Biochemist: What does the starting design look like on its target? The target is anaerobic ribonucleoside-triphosphate reductase-activating protein: MNYGEIKKYDIADGPGVRVTLFVSGCRHHCKGCFNAETWDFHYGNLYTEKTEKEILDALNHPYIAGLTLLGGEPFEPENQRELVKLLKKVREMYPKKNIWSYSGYVYDKDLIPGGRAYTEVTDEMLSYIDVLVDGPFVEDLKDITLQFRGSSNQRILNLREMKL

The design is a 92-residue minibinder: NSRRSLQEILRLLRRFKRKIMHGEDGDPPEEFLEEIARLLRQEEDPEIRELLEMFYELFKDLMENRENPSVRELLRAVDIMIKIVEEMLAEQ

Computed backbone of the complex, before any changes:
Amino acid sequence: MNYGEIKKYDIADGPGVRVTLFVSGCRHHCKGCFNAETWDFHYGNLYTEKTEKEILDALNHPYIAGLTLLGGEPFEPENQRELVKLLKKVREMYPKKNIWSYSGYVYDKDLIPGGRAYTEVTDEMLSYIDVLVDGPFVEDLKDITLQFRGSSNQRILNLREMKL
Amino acid sequence: NSRRSLQEILRLLRRFKRKIMHGEDGDPPEEFLEEIARLLRQEEDPEIRELLEMFYELFKDLMENRENPSVRELLRAVDIMIKIVEEMLAEQ
Repeated sequence: MNYGEIKKYDIADGPGVRVTLFVSGCRHHCKGCFNAETWDFHYGNLYTEKTEKEILDALNHPYIAGLTLLGGEPFEPENQRELVKLLKKVREMYPKKNIWSYSGYVYDKDLIPGGRAYTEVTDEMLSYIDVLVDGPFVEDLKDITLQFRGSSNQRILNLREMKL
Repeated sequence: NSRRSLQEILRLLRRFKRKIMHGEDGDPPEEFLEEIARLLRQEEDPEIRELLEMFYELFKDLMENRENPSVRELLRAVDIMIKIVEEMLAEQ
């Protein structure tokens, strides 16, 4: 897996101050995407055990509210298989911190059995996530006044309150 | 004294919030960074130094990623910082 950036003090992509991982690789290619360079699966840097340690260390502060997954597409099958390992460790080490993820896939269509992004780790990965912001960015529905969403079609789903 | 340092930081944050809300002077982010750097040079408590470094990096990133951060974006950042400092003071 590759990634474009790690933001250690992000306030734009979830509540409070967050660590945000911008993964590389995206098949959506939404018109007007803010992160088009991250469509390439080889963009940026290689994600290694050293990268994972950097994220875990950055989370180890009382004023960090949690982790956000963003960038390209966190739920591309290739990315799911690596990210599930990170999320497991975050849950084990920081049980009181929340995990947010963005996805251009639709939760109840693409991320269920038979869905186009459903893999052997999808259910496990979703089980670690507290909030999923799902749906593709739609330029015609762009609204800069929305909090934590780029376009009005996207949903903020509290997965803790929803049974899978 | 950690409590005294946190109270001084809170006063700074509240002063900047007022300046942002009134639209005065037109350059609060740069002035704010200089004040954080001044407080950081004086601070000996490692935990409060980490807090000040985080506040510095947060505002610097906001300025670099947005050439002209909106009043709304600035207020949201300052309000998050105020909440953090208030919570730390409540734990003292």

Structural biologist: Its helices 3 and 4 rest against target loops. From helix 3, Met54 lies against target Tyr9, Val17 and Tyr63, Glu57 against Tyr9, and Leu58 against Ile11. From helix 4, Arg76 hydrogen-bonds to the target's Ile11 backbone, while Ile80 and Ile84 meet target Ile11 and Tyr63, respectively. All structures and binding effects here are computed predictions, not measurements.

Biochemist: The first round is Met54Ala + Glu67Tyr. Met54 touches target Tyr9, Val17 and Tyr63; Glu67 has no stable contact. What happens?

Structural biologist: It is far inferior by the score, with no reliable placement on the target. Alanine may leave a hydrophobic gap, though the two edits aren't separated.

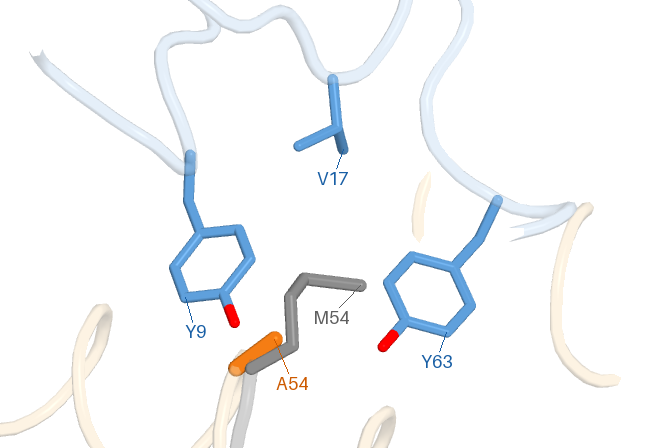
Met54Ala is overlaid on the earlier pose, with the old side chain gray, the new orange, and target Tyr9, Val17 and Tyr63 blue. Here and below, any dashes link polar atoms that lie close in one sampled model; the discussion ignores those that don't recur across predictions.

Biochemist: What about Arg76Leu + Ile80Leu + Ile84Met, where helix 4 meets target Ile11, Phe148 and Tyr63?

Structural biologist: Far inferior by the score, and its position is uncertain. Leucine's side chain cannot make arginine's hydrogen bond, which may contribute.

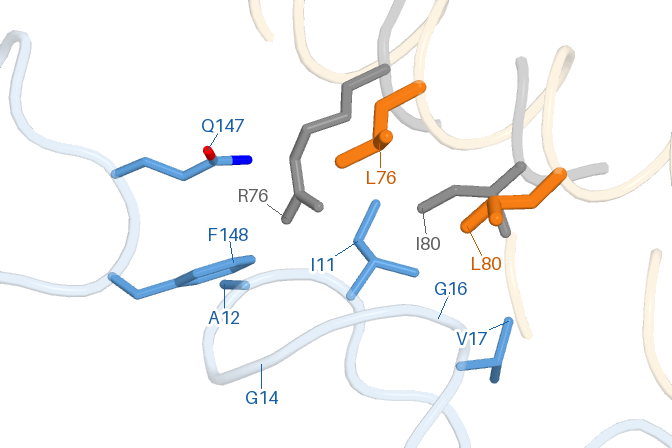
Arg76Leu + Ile80Leu are shown with target Ile11, Gly16 and Phe148.

Biochemist: Next is Glu57Leu + Leu58Met + Asp61Glu. The originals touch target Tyr9, Ile11 and, faintly, Lys7.

Structural biologist: That is inferior by the score. Binder Leu57 keeps target Tyr9, and Met58 reaches target Tyr9, Ile11 and Val17, but Met54 loses Val17. Binder Glu61 meets target Lys7 but lies near Glu5. Competition between the methionines and repulsion between the acids are plausible costs.

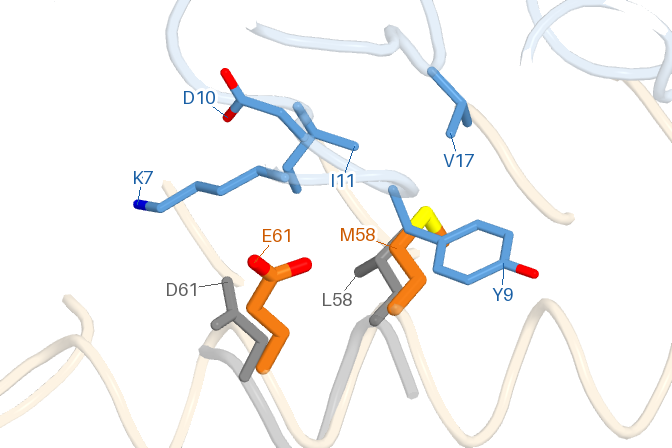
Leu58Met + Asp61Glu appear with target Lys7, Tyr9, Ile11 and Val17.

Biochemist: And Glu57Gln + Arg72Glu + Arg76Phe? Glu57 touches target Tyr9, Arg72 grazes Thr145, and Arg76 engages Ile11 and Phe148.

Structural biologist: By the score it is inferior, with no dependable pose. Phenylalanine presumably cannot replace arginine's polar contact. The start remains the best design so far.

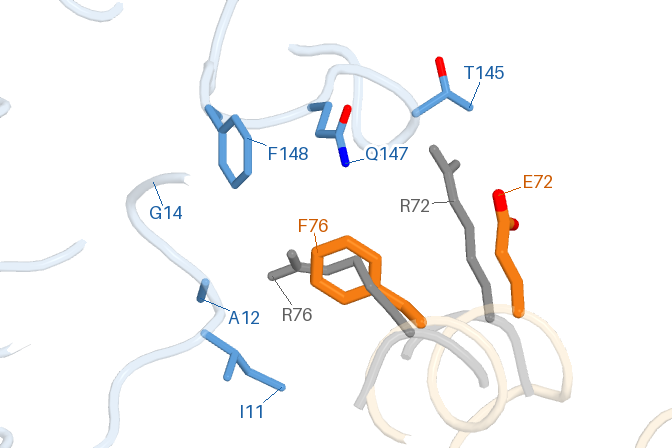
Arg72Glu + Arg76Phe are drawn with target Ile11, Thr145 and Phe148.

Biochemist: Then Glu50Asp + Pro69Phe. Glu50, in helix 3, brushes target His61 and Tyr63; Pro69, in a loop, has no steady partner.

Structural biologist: This is superior by the score, and both edits carry forward. Binder Asp50 hydrogen-bonds to target His61 and Tyr63, and Ile80 gains target Gly16. Phe69 stays off the interface, so the likelier explanation is that the shorter acid positions its carboxylate better.

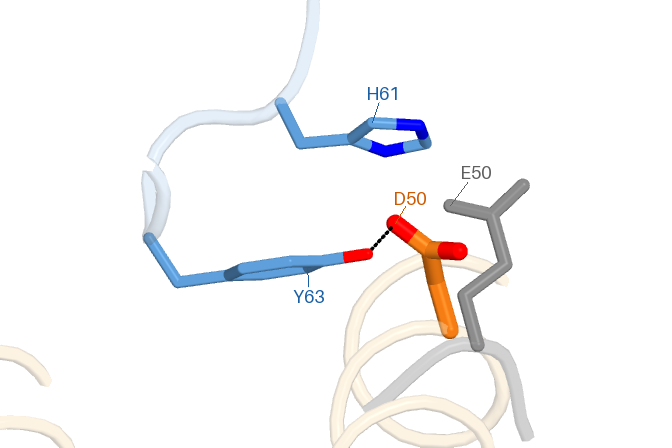
Glu50Asp is shown with target His61 and Tyr63.

Biochemist: How about Glu57Ile + Arg76Leu? Glu57 touches target Tyr9, while Arg76 now bonds to the backbone of target Ile11 and Gly14 and leans on Phe148.

Structural biologist: It is far inferior by the score. Ile57 keeps target Tyr9, but Leu76 only grazes target Gln147, and binder Asp50 loses its hydrogen bonds. Arginine may help hold the whole interface in register.

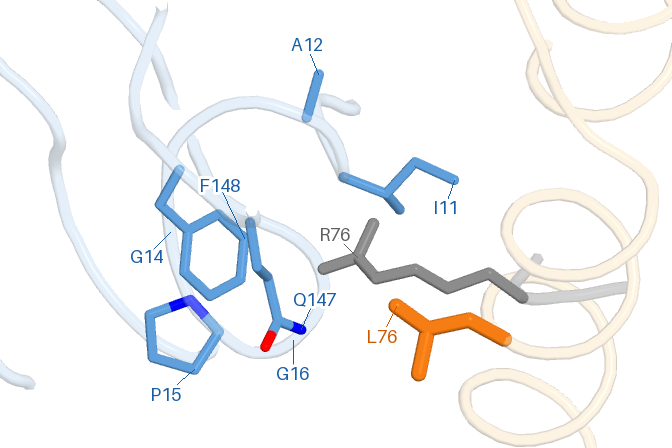
Arg76Leu appears with target Ile11, Gly14, Gln147 and Phe148.

Biochemist: Glu8Arg + Met54Ala changes a noncontacting helix 1 residue and the methionine against target Tyr9, Val17 and Tyr63.

Structural biologist: The pair is far inferior by the score and cannot be placed confidently. Sharing Met54Ala with the first round points toward lost packing.

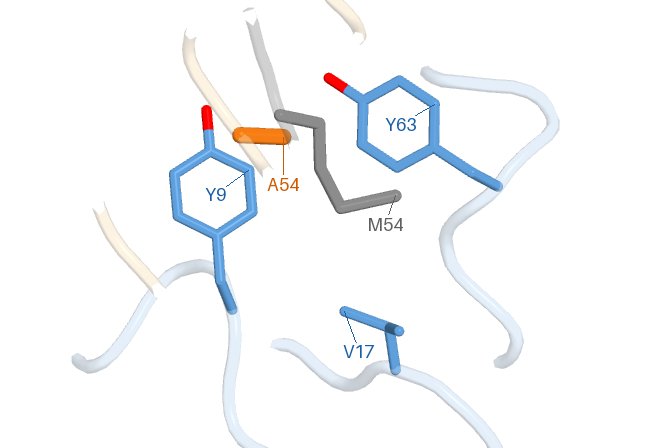
Met54Ala is drawn with target Tyr9, Val17 and Tyr63.

Biochemist: What of Met21Arg + Glu53His + Phe59Leu? The first is in helix 1, the others in helix 3, and none steadily touches the target.

Structural biologist: Superior by the score, so all three join the best design so far. Only His53 reaches the target, brushing Tyr9. The contacts don't really explain the gain.

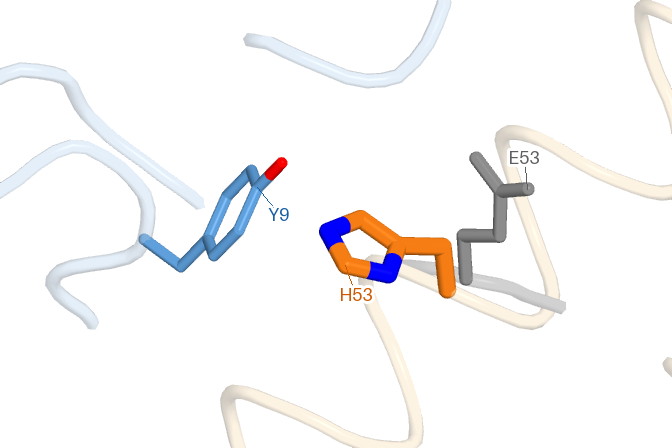
Glu53His is shown with target Tyr9.

Biochemist: Now Asp50Glu + Leu51Arg. Asp50 bonds to target His61 and Tyr63, and Leu51 rests on that tyrosine.

Structural biologist: This round is far inferior by the score, with no trustworthy pose. The longer acid may spoil the hydrogen bonds, while arginine brings charge to a nonpolar contact.

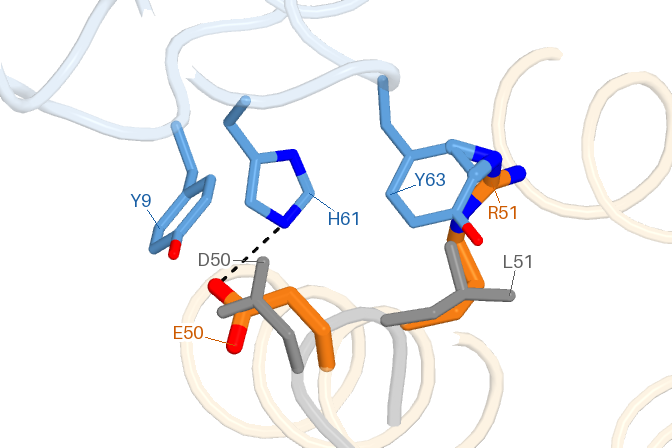
Asp50Glu + Leu51Arg appear with target Tyr9, His61 and Tyr63.

Biochemist: And Glu47Tyr + Met54Lys + Ile80Ser? Glu47 skims target Pro62, Met54 meets Tyr9, Val17 and Tyr63, and Ile80 covers Ile11 and Gly16.

Structural biologist: Far inferior by the score, with uncertain placement. Charged lysine and small, polar serine probably suit those hydrophobic surfaces poorly.

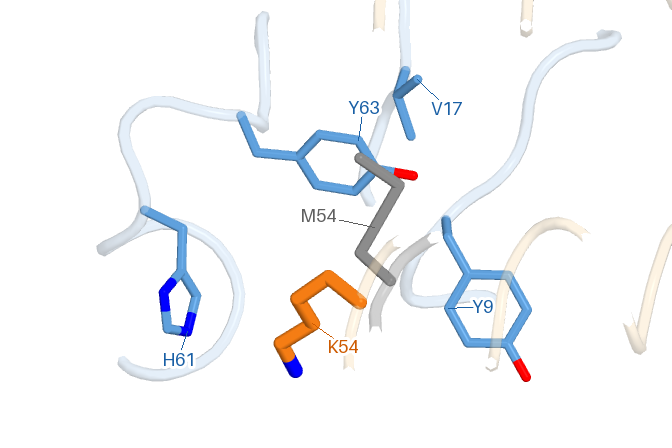
Met54Lys is drawn with target Tyr9, Val17, His61 and Tyr63.

Biochemist: Glu57Lys + Ile84Phe changes the residues against target Tyr9 and Tyr63, respectively.

Structural biologist: By the score that is far inferior, and no clear pose emerges. Either the charge reversal or crowding by the ring could be responsible.

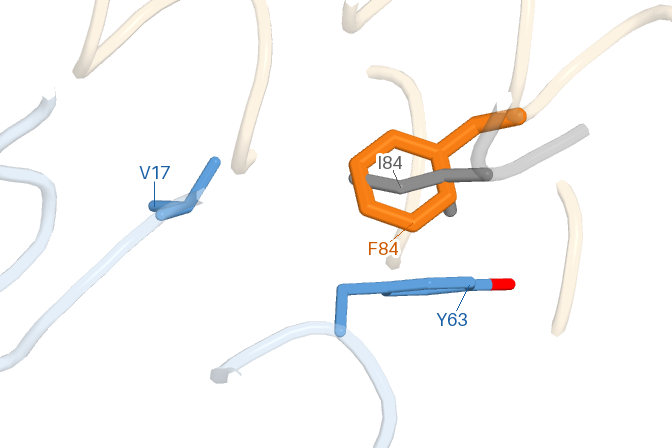
Ile84Phe is shown with target Val17 and Tyr63.

Biochemist: What about Leu58Glu + Arg72His + Glu73Lys? Leu58 sits on target Ile11, which Glu73 grazes, and Arg72 brushes target Ile144 and Thr145.

Structural biologist: It is far inferior by the score and lacks a reliable pose. Burying a carboxylate against isoleucine is a likely cost, though it isn't isolated here.

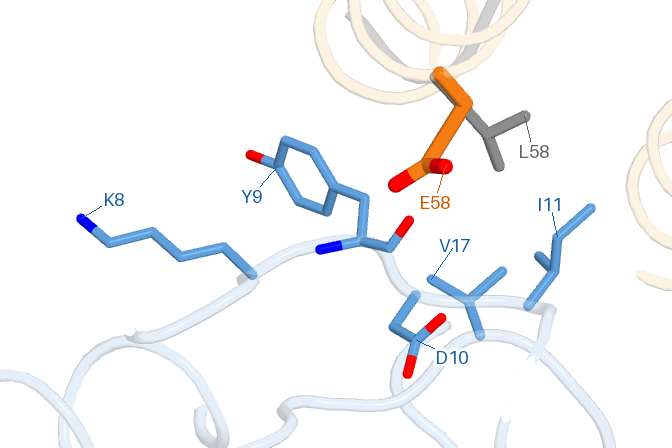
Leu58Glu is overlaid on the earlier pose with target Tyr9, Ile11 and Val17.

Biochemist: Next, His53Trp + Met54Tyr. His53 lightly touches target Tyr9, and Met54 contacts Tyr9, Val17 and Tyr63.

Structural biologist: Far inferior by the score, with its placement unresolved. Bulky, rigid rings may not fit where flexible methionine does.

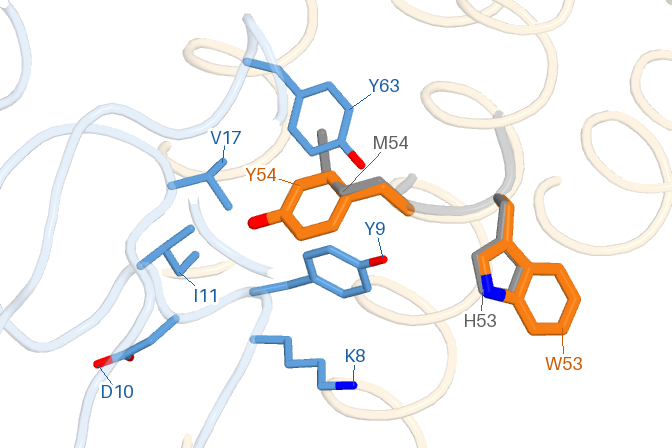
His53Trp + Met54Tyr are overlaid on the earlier pose with target Tyr9, Val17 and Tyr63.

Biochemist: And Glu73Asp + Arg76Glu? Glu73 skims target Ile11, while Arg76 engages Ile11, Gly14 and Phe148.

Structural biologist: The result is far inferior by the score. Neither new residue holds a contact. Glutamate cannot donate hydrogen bonds to backbone carbonyls, which is probably arginine's job.

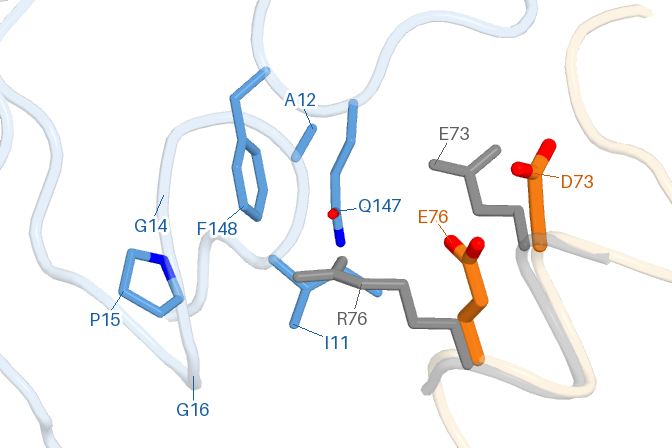
Glu73Asp + Arg76Glu appear with target Ile11, Gly14 and Phe148.

Biochemist: Then Glu30Asp + Met54Ala + Ser70Thr. Glu30 in helix 2 and Ser70 in a loop lack stable contacts; Met54 meets target Tyr9, Val17 and Tyr63.

Structural biologist: That is far inferior by the score, without a convincing pose. Losing methionine's packing again seems the likeliest cause.

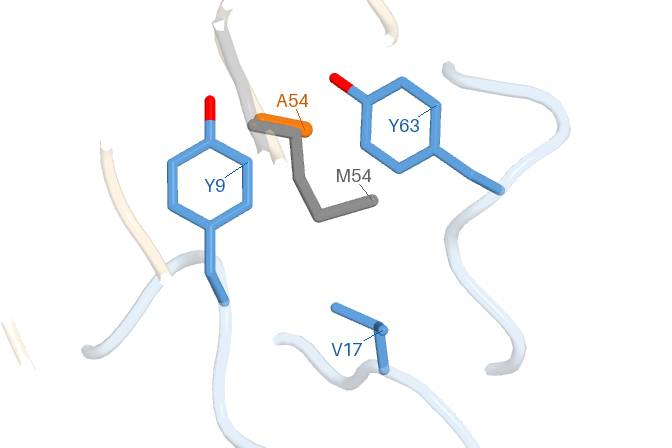
Met54Ala is shown with target Tyr9, Val17 and Tyr63.

Biochemist: How does Asp50Met + Leu51Met fare? Asp50 bonds to target His61 and Tyr63, and Leu51 touches Tyr63.

Structural biologist: By the score it is far inferior. Met50 lies against target His61 and Pro62, and Met51 keeps Tyr63. Binder Glu47 gains a hydrogen bond to target Tyr63, and Leu58 reaches target Tyr9, but these apparently cannot make up for aspartate's bonds.

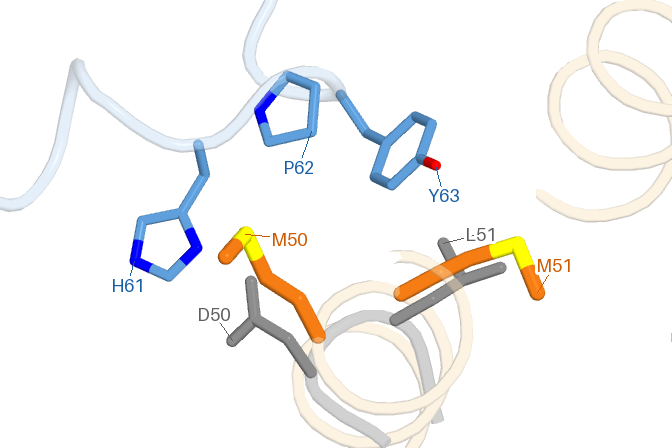
Asp50Met + Leu51Met are drawn with target His61, Pro62 and Tyr63.

Biochemist: And Ser70Thr + Met88Tyr? Neither the loop serine nor the helix 4 methionine has a steady target contact.

Structural biologist: It is superior by the score, and both edits are kept. Tyr88 brushes target Pro62 and Tyr63, Thr70 has no stable contact, and binder Ala77 now meets target Ile11. Helix 4 may settle more closely, though the contacts offer only thin evidence.

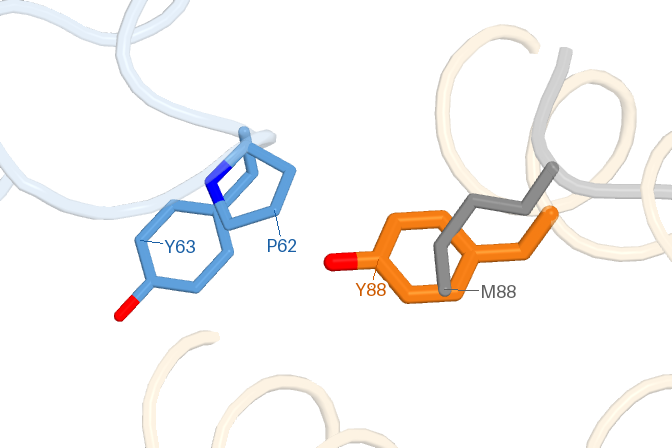
Met88Tyr appears with target Pro62 and Tyr63.

Biochemist: Which design is best overall?

Structural biologist: The one from that round: NSRRSLQEILRLLRRFKRKIRHGEDGDPPEEFLEEIARLLRQEEDPEIRDLLHMFYELLKDLMENRENFTVRELLRAVDIMIKIVEEYLAEQ

It carries Met21Arg + Glu50Asp + Glu53His + Phe59Leu + Pro69Phe + Ser70Thr + Met88Tyr and is far superior to the start by the score. Its confidently predicted interface also includes a hydrogen bond from binder Arg72 to the backbone of target Thr145.

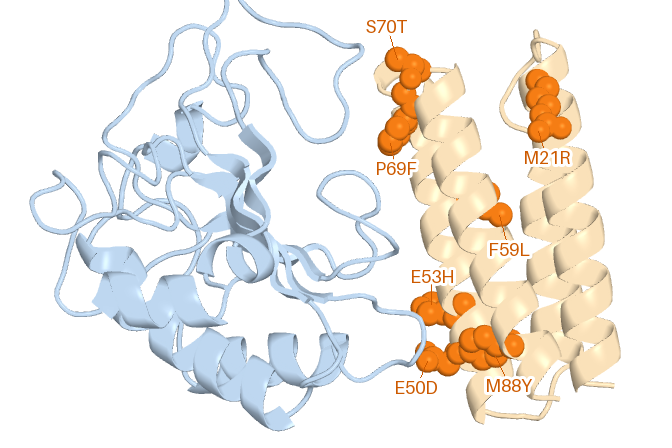
The final complex has the target pale blue, the binder pale orange, and side chains that differ from the start as orange spheres.

Biochemist: So what does this target want from a binder?

Structural biologist: The predictions favor a hydrophobic center with polar anchors on either side. In the center, flexible Met54 spans target Tyr9, Val17 and Tyr63. Binder Leu58, Ala77 and Ile80 surround target Ile11, Leu51 and Ile84 meet target Tyr63, and Glu57 lies along target Tyr9. The anchors are a short acid, Asp50, for target His61 and Tyr63, and a long donor, Arg76, for the target backbone at Ile11 and Gly14.

Edits always come in groups here, so individual roles are inferred. With that caution, the predictions favor keeping both anchors, avoiding small, charged or aromatic replacements for Met54, and keeping charge away from binder positions 51 and 58.